Substitutions in a nanobody modelled against a bacterial PIN-family toxin

The starting design is a nanobody (VHH) that sits against a largely helical face of its target, a putative PIN-family toxin component of a bacterial toxin-antitoxin system. All structures and binding outcomes described here are computed, not measured.

Target sequence: MQGTEVKRIVLDTNVTVSAFFWNGNSRKIYELAKRNKIKILYSKEIEAELIRVLSYKKFGLSPHEIIPLVNDFRKTATLINIKSKIHIIKEDPTDNIFIECAINGKAKYIISGDHHLLEQKNFQGIDILKPKDFLEF

Starting nanobody: QVQLVESGGGLVQAGGSLRLSCAASGSIADAILTGWYRQAPGKQRELVAAIFNVDLIAYADSVKGRFTLSRDNAKNTVYLQMNSLKPEDTAVYYCNVKTGGNYWGQGTQVTVSS

Structure prediction before any mutation:
Amino acid sequence: MQGTEVKRIVLDTNVTVSAFFWNGNSRKIYELAKRNKIKILYSKEIEAELIRVLSYKKFGLSPHEIIPLVNDFRKTATLINIKSKIHIIKEDPTDNIFIECAINGKAKYIISGDHHLLEQKNFQGIDILKPKDFLEF
Amino acid sequence: QVQLVESGGGLVQAGGSLRLSCAASGSIADAILTGWYRQAPGKQRELVAAIFNVDLIAYADSVKGRFTLSRDNAKNTVYLQMNSLKPEDTAVYYCNVKTGGNYWGQGTQVTVSS
């Protein structure tokens, strides 16, 4: 039995989508969560953003094709109730949903390739890293 | 452009089995989705089974436990094993691949007699 605390993280939406569709660093992180080596946190707002992005015409997915992906995410990740809103990032307000989830869920890391999030580097003890940098820990 | 060629359709008695194949003219290893749809006369086309790049496989509720989707990336081919067939499975079955574009085969008729 391990007594080591499991790392708690938040993924931005593009990292989650990349994990679904491509065999790369985002997929490796997602697979760690499936093996209970890390804990991915999400909120209702993050789930809604995932559904919105999966609905983009460029992916060509029908609702019947999107539902299994969202269900897999719900099984893999842990839902967090958001009690406080954050308005740090003004250039892309939707990026604040990841910071909000991380604060409310006590995540140590946010995994992102988004420039606006990465510019923060650290927010209230939460490190914001690219997938590759997270895996190098 | 990806060309898709289905095969394996035909006439079978209820309770029987068929195996559908879909051969792609190019690599399907990087497809975000590969799967099968079906359309019965006068009805909307419906998803039967799909496999995502993440290796998640989804089945329509009506076929769960009876149909099995698999793929062979080396042969650029996806298979649908159809067991315990029912008259309600009668339809044209279409192969679908989503990879930079959305590609469909010509369809193969499956007819299940009672």
């Amino acid at each position: 039995m391990q007594g080591t605390e499991v790392k708690r993280i938040v993924l931005d939406t593009n990292v989650t989508v990349s994990a679904f569709f491509w065999n790369g660093n985002s997929r490796k992180i997602y697979e760690l969560a499936k093996r209970n080596k890390i804990k991915i946190l999400y909120s209702k707002e993050i789930e809604a953003e995932l559904i919105r992005v999966l609905s983009y015409k460029k992916f060509g997915l029908s609702p019947h094709e999107i539902i299994p992906l969202v269900n897999d995410f719900r099984k893999t990740a842990t839902l967090i109730n958001i009690k406080s809103k954050i308005h740090i990032i003004k250039e892309d307000p939707t990026d604040n949903i990841f910071i909000e989830c991380a604060i409310n869920g006590k995540a140590k890391y946010i995994i992102s390739g988004d420039h606006h999030l990465l510019e923060q580097k650290n927010f209230q003890g939460i490190d914001i890293l690219k997938p590759k940098d997270f895996l190098e820990f | 452009q990806v060309q898709l060629v289905e095969s394996g359709g035909g006439l079978v008695q209820a309770g029987g089995s068929l195996r559908l194949s879909c051969a792609a003219s190019g690599s399907i290893a990087d497809a975000i989705l590969t799967g099968w749809y079906r359309q019965a006369p006068g009805k909307q086309r419906e998803l039967v089974a799909a496999i995502f790049n993440v290796d998640l496989i989804a089945y329509a509720d009506s076929v769960k436990g009876r149909f099995t989707l698999s793929r062979d990336n080396a042969k650029n081919t996806v298979y649908l094993q159809m067991n315990s067939l029912k008259p309600e499975d009668t339809a044209v079955y279409y192969c679908n691949v989503k990879t930079g574009g959305n590609y469909w085969g010509q369809g193969t008729q499956v007819t299940v007699s009672s």

Residues are numbered sequentially along each chain, without an antibody numbering scheme. The binder's CDR2 supplies much of the interface. Its N53 rests on target F21 and hydrogen-bonds to R27, while V54 pairs backbone to backbone with target F20 and lies against F20 and R27. Binder F52, L56 and A58 together cover target E65, P68, L69 and D72. In CDR1, I32 touches target F21 and L33 touches E65. Target E65 also takes a hydrogen bond from framework Y37 and a salt bridge from K98 of CDR3, which lies along the target's G60 and L61. Framework L47 meets target H64.

All substitutions are in the binder. Each mutant is made from and compared with the reference, the best design up to that point, which is initially the starting design.

The first mutant combines I32->Y and V54->E, and the predicted effect is negative. Y32 keeps the contact with target F21, adds one with F59 and hydrogen-bonds to the F59 backbone. E54, however, makes no lasting contact, giving up valine's backbone bond and its packing against target F20 and R27. Binder N53 now leans on R27, and L56 leaves target P68. A charge at a nonpolar contact is the likelier cause, though this mutant cannot separate the substitutions.

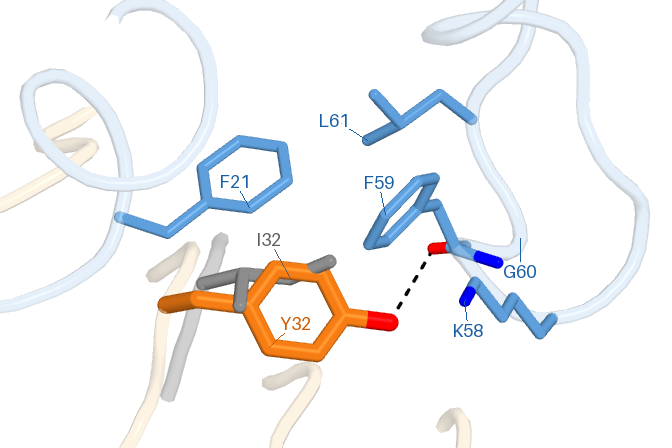
I32->Y beside target F21, F59 and L61, with the old side chain gray, the new one orange and target residues blue. Dashes in these pictures mark polar contacts in a single prediction; the description keeps to bonds found in a majority of the models.

For L33->S with K98->Y, the predicted effect is strongly negative. No reliable pose emerges, so there are no new contacts to read. Both original residues engage target E65. Serine has less surface to offer than leucine, and tyrosine cannot replace lysine's salt bridge, so either change could be responsible.

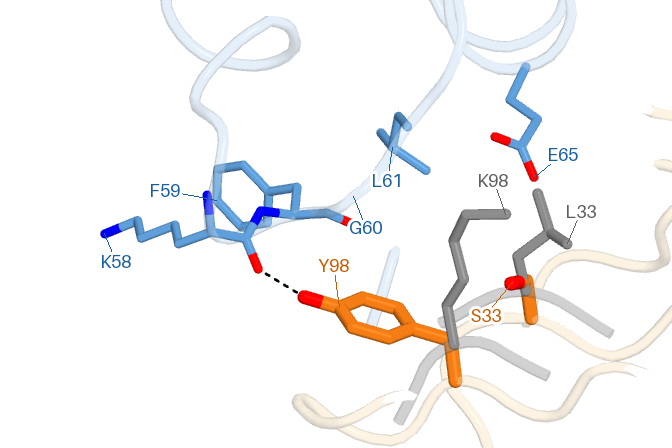
K98->Y and L33->S with target F59, G60, L61 and E65.

I32->E on its own has a large negative predicted effect. The binder can no longer be placed with confidence. Isoleucine lies against the ring of target F21, and a carboxylate there would probably shed water without finding a compensating partner.

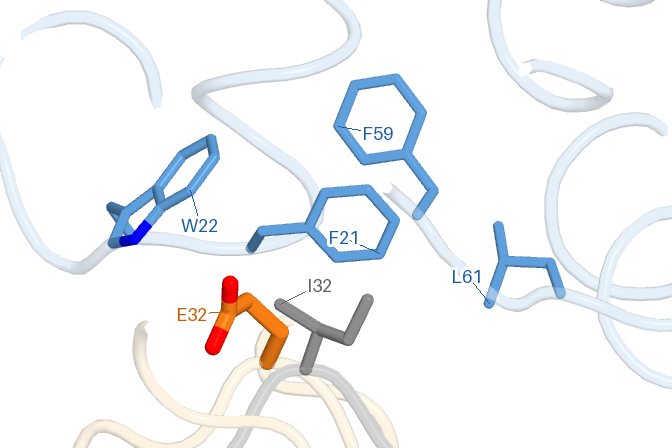
I32->E with target F21, W22, F59 and L61.

The predicted effect of L56->D is strongly negative, again without a dependable pose. Leucine spans target P68, L69 and D72. Aspartate is shorter, suits the proline and leucine poorly, and may be repelled by D72.

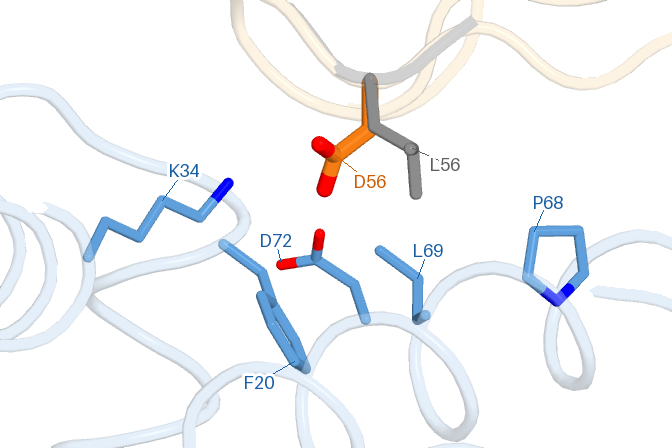
L56->D, laid onto the earlier design's pose, with target P68, L69 and D72.

Pairing I32->D with A58->L gives a strongly negative predicted effect. The binder's position becomes uncertain. Aspartate brings to target F21 the same charge that glutamate did, which could be explanation enough. Leucine might crowd target P68, where the small alanine rests, but its share is unknown.

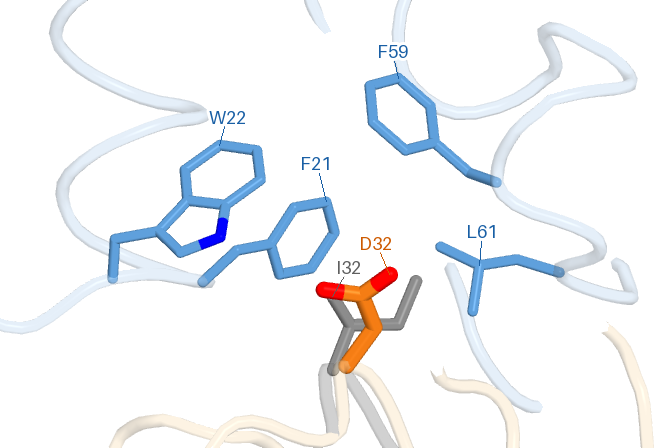
I32->D, laid onto the earlier design's pose, with target F21, W22, F59 and L61.

With V54->P, the predicted effect is negative by a wide margin. Proline only grazes target R27, and valine's packing and backbone bond with F20 disappear. Binder N53 also loses its backbone hydrogen bond to R27, and L56 comes off target P68. Proline has no amide hydrogen and restricts the backbone, so it plausibly disturbs the way this loop meets the target.

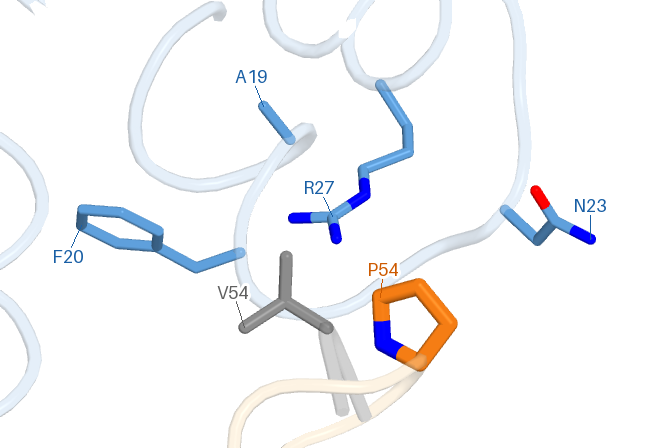
V54->P with target A19, F20, N23 and R27.

The mutant carrying L33->F and L56->M shows a large negative predicted effect. It yields no trustworthy pose, although both residues remain hydrophobic. A ring may be too bulky beside target E65, or flexible methionine may fit P68 and L69 less well than branched leucine. Neither is tested alone.

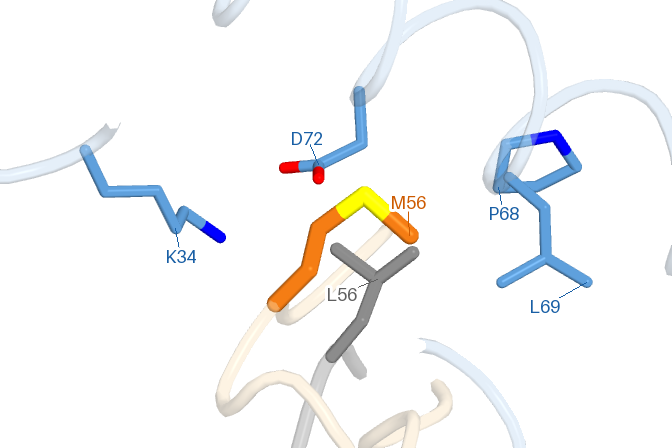
L56->M with target K34, P68, L69 and D72.

F52->M is predicted to have a strongly negative effect. The model finds no convincing placement. Phenylalanine lays a flat, rigid surface against target E65 and L69, and the result suggests that a flexible chain of similar hydrophobicity cannot stand in for it.

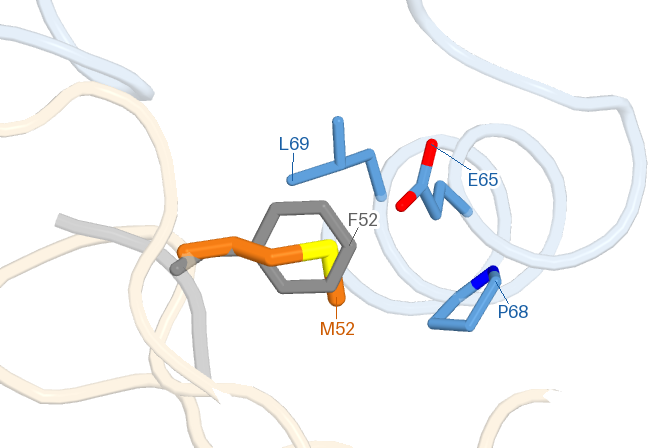
F52->M with target E65, P68 and L69.

When L33->H is combined with N53->S, the predicted effect is strongly negative. The pose is again unresolved. Histidine makes the contact with target E65 more polar, while serine may be too short to reproduce asparagine's packing on target F21 and its hydrogen bond to R27. The loss cannot be assigned to either one.

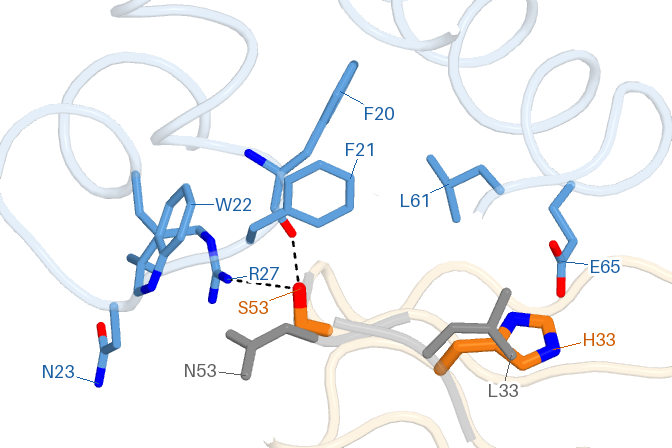
N53->S and L33->H with target F21, R27, L61 and E65.

For T34->A, the predicted effect is positive. Neither threonine nor alanine makes a persistent contact with the target at this CDR1 position, so contacts do not explain the gain. The smaller residue may influence how neighbouring binder residues sit. This mutant becomes the reference, and A34 is carried forward.

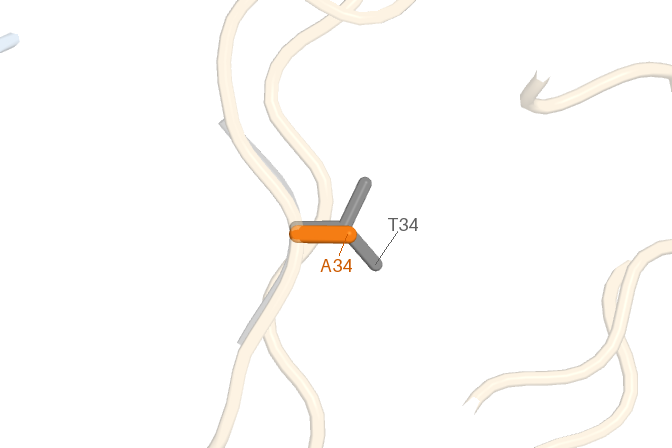
T34->A, with no target residue near enough to be drawn.

N53->D has a strongly negative predicted effect. No well-defined complex is obtained. Aspartate might seem a natural partner for target R27, but asparagine also lies against target F21. The substitution keeps the size while adding a charge and removing a hydrogen-bond donor, which suggests that this site needs the neutral amide.

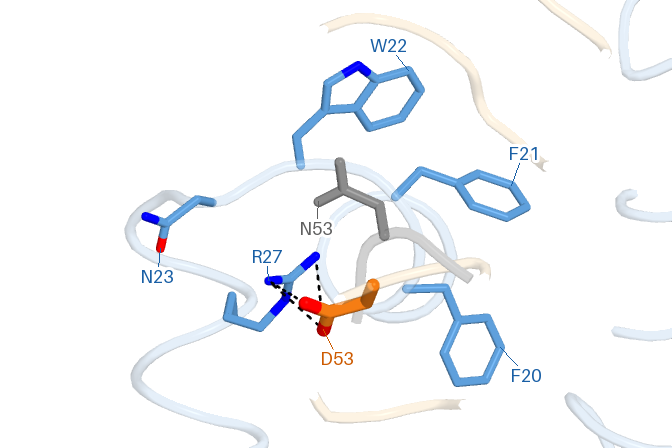
N53->D with target F20, F21, N23 and R27.

Together, V54->I and D55->G give a positive predicted effect. I54 keeps the backbone bond with target F20 and the packing on F20 and R27, and its extra carbon extends the contact to Y30. Position 55 stays clear of the target as either residue, though glycine may ease the CDR2 turn. Elsewhere, binder I32 gains target W22 and F52 gains L61, while L56 loses P68. The credit cannot be divided, and both substitutions enter the new reference.

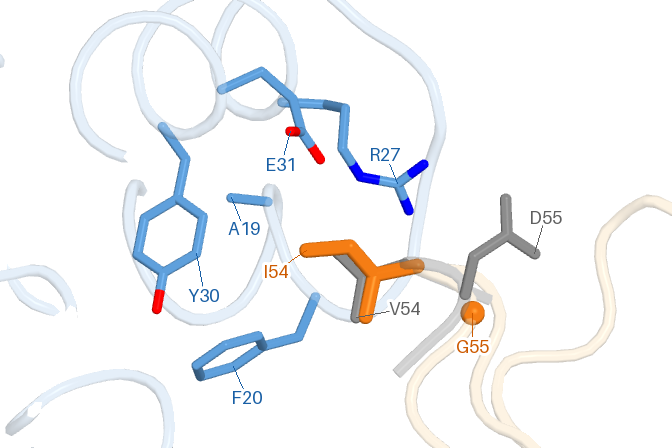
V54->I and D55->G with target F20, R27 and Y30.

The predicted effect of F52->Y is positive. Phenylalanine in the reference touches target L61, E65 and L69. Tyrosine gives up L61, keeps E65 and L69, adds P68 and hydrogen-bonds to the E65 backbone. Binder L56 returns to P68 and N53 makes its backbone bond to target R27, although I32 leaves W22. Retaining the ring while adding a polar anchor probably accounts for the gain. Y52 is kept, and this mutant is now the reference.

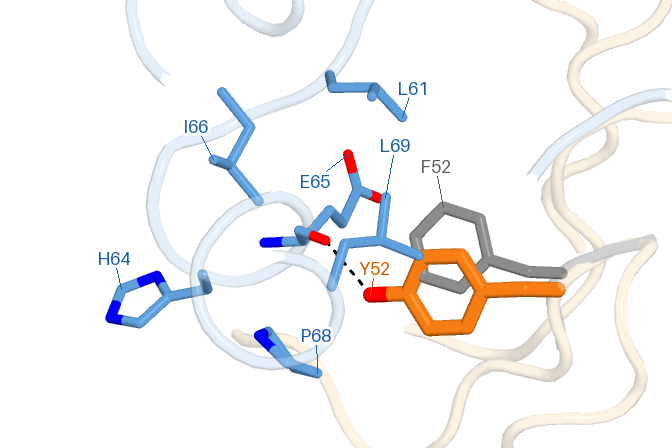
F52->Y with target L61, E65, P68 and L69.

L56->Y produces a large negative predicted effect. Where leucine covers target P68 and L69, tyrosine reaches only P68. Binder I54 also loses its backbone bond with target F20, and I32 its contact with F59. The larger ring seems to fit poorly enough to loosen other parts of the interface.

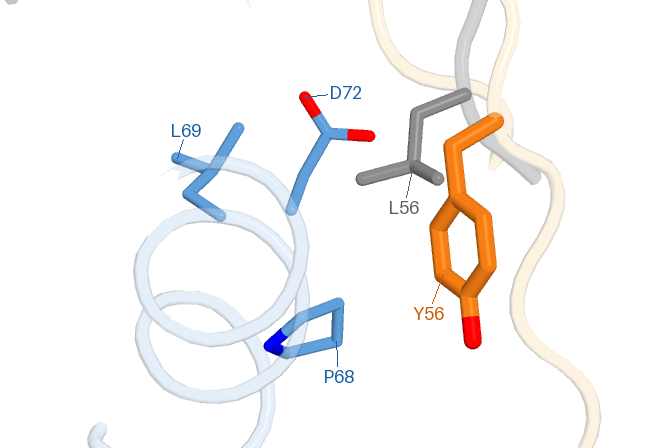
L56->Y with target P68, L69 and D72.

With I54->E, the predicted effect is strongly negative. The binder shifts: E54 abandons target F20, R27 and Y30, instead pairing with the F21 backbone and resting on W22, and binder L56 takes over the backbone bond with F20. Binder Y52 trades target P68 for F21 and L61, and N53 loses its hydrogen bonds to R27. As in the earlier mutant containing E54, glutamate does not hold the site, probably because the aromatic surface favors a nonpolar side chain despite the nearby arginine.

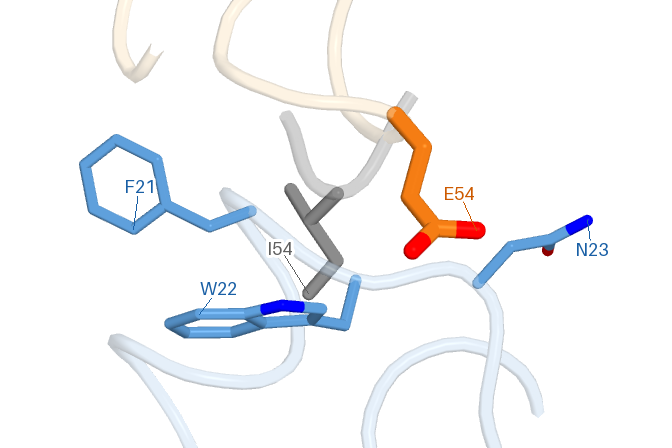
I54->E, with the old binder laid onto the new pose, beside target F21, W22 and N23.

For I54->L, the predicted effect is essentially neutral. Leucine reproduces isoleucine's backbone bond with target F20 and its packing on F20, R27 and Y30, although binder N53 loses its backbone bond to R27. The site appears to accept either branching pattern. The reference keeps I54.

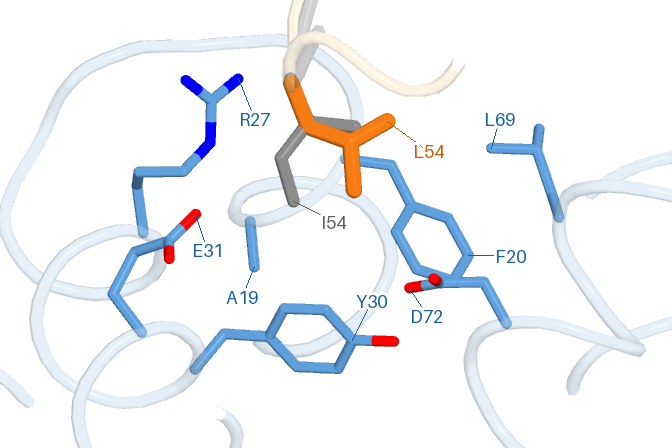
I54->L with target F20, R27, Y30 and L69.

The best design overall carries T34->A, F52->Y, V54->I and D55->G. It is predicted to bind far better than the starting design, and its interface is modelled with confidence.

Final nanobody: QVQLVESGGGLVQAGGSLRLSCAASGSIADAILAGWYRQAPGKQRELVAAIYNIGLIAYADSVKGRFTLSRDNAKNTVYLQMNSLKPEDTAVYYCNVKTGGNYWGQGTQVTVSS

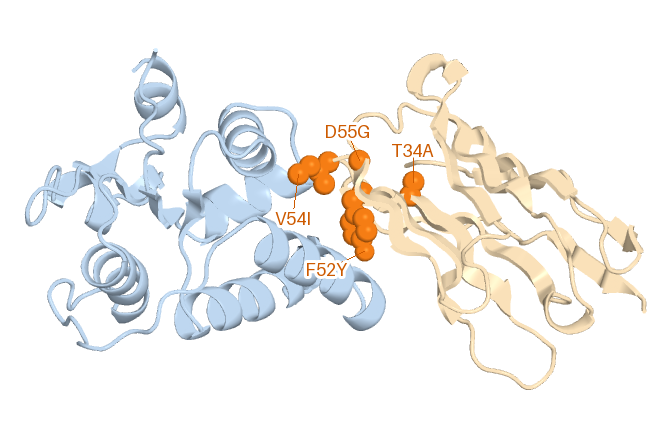
The whole final complex, with the target pale blue, the binder pale orange and side chains that differ from the start as orange spheres.

For this target, the predictions favor a closely fitted, mostly nonpolar CDR2 with well-placed hydrogen bonds. Binder position 52 needs an aromatic ring against target E65, P68 and L69, preferably tyrosine, which also bonds to the E65 backbone. Position 53 suits asparagine, bridging target F21 and R27. Position 54 suits isoleucine or leucine against target F20, R27 and Y30, with its backbone free to pair with F20. Leucine at 56 covers target P68 and L69, and isoleucine at 32 covers F21 and F59. Binder L33, Y37 and K98 around target E65, with L47 on H64 and A58 on P68, persist throughout the retained designs, although none is tested alone. Away from direct contact, alanine is favored at 34, and glycine at 55 is supported only in combination with I54.

The predictions disfavor acidic side chains at binder positions 32, 53, 54 and 56, even near target R27. They also argue against proline at 54, methionine in place of the ring at 52, and a bulky tyrosine at 56.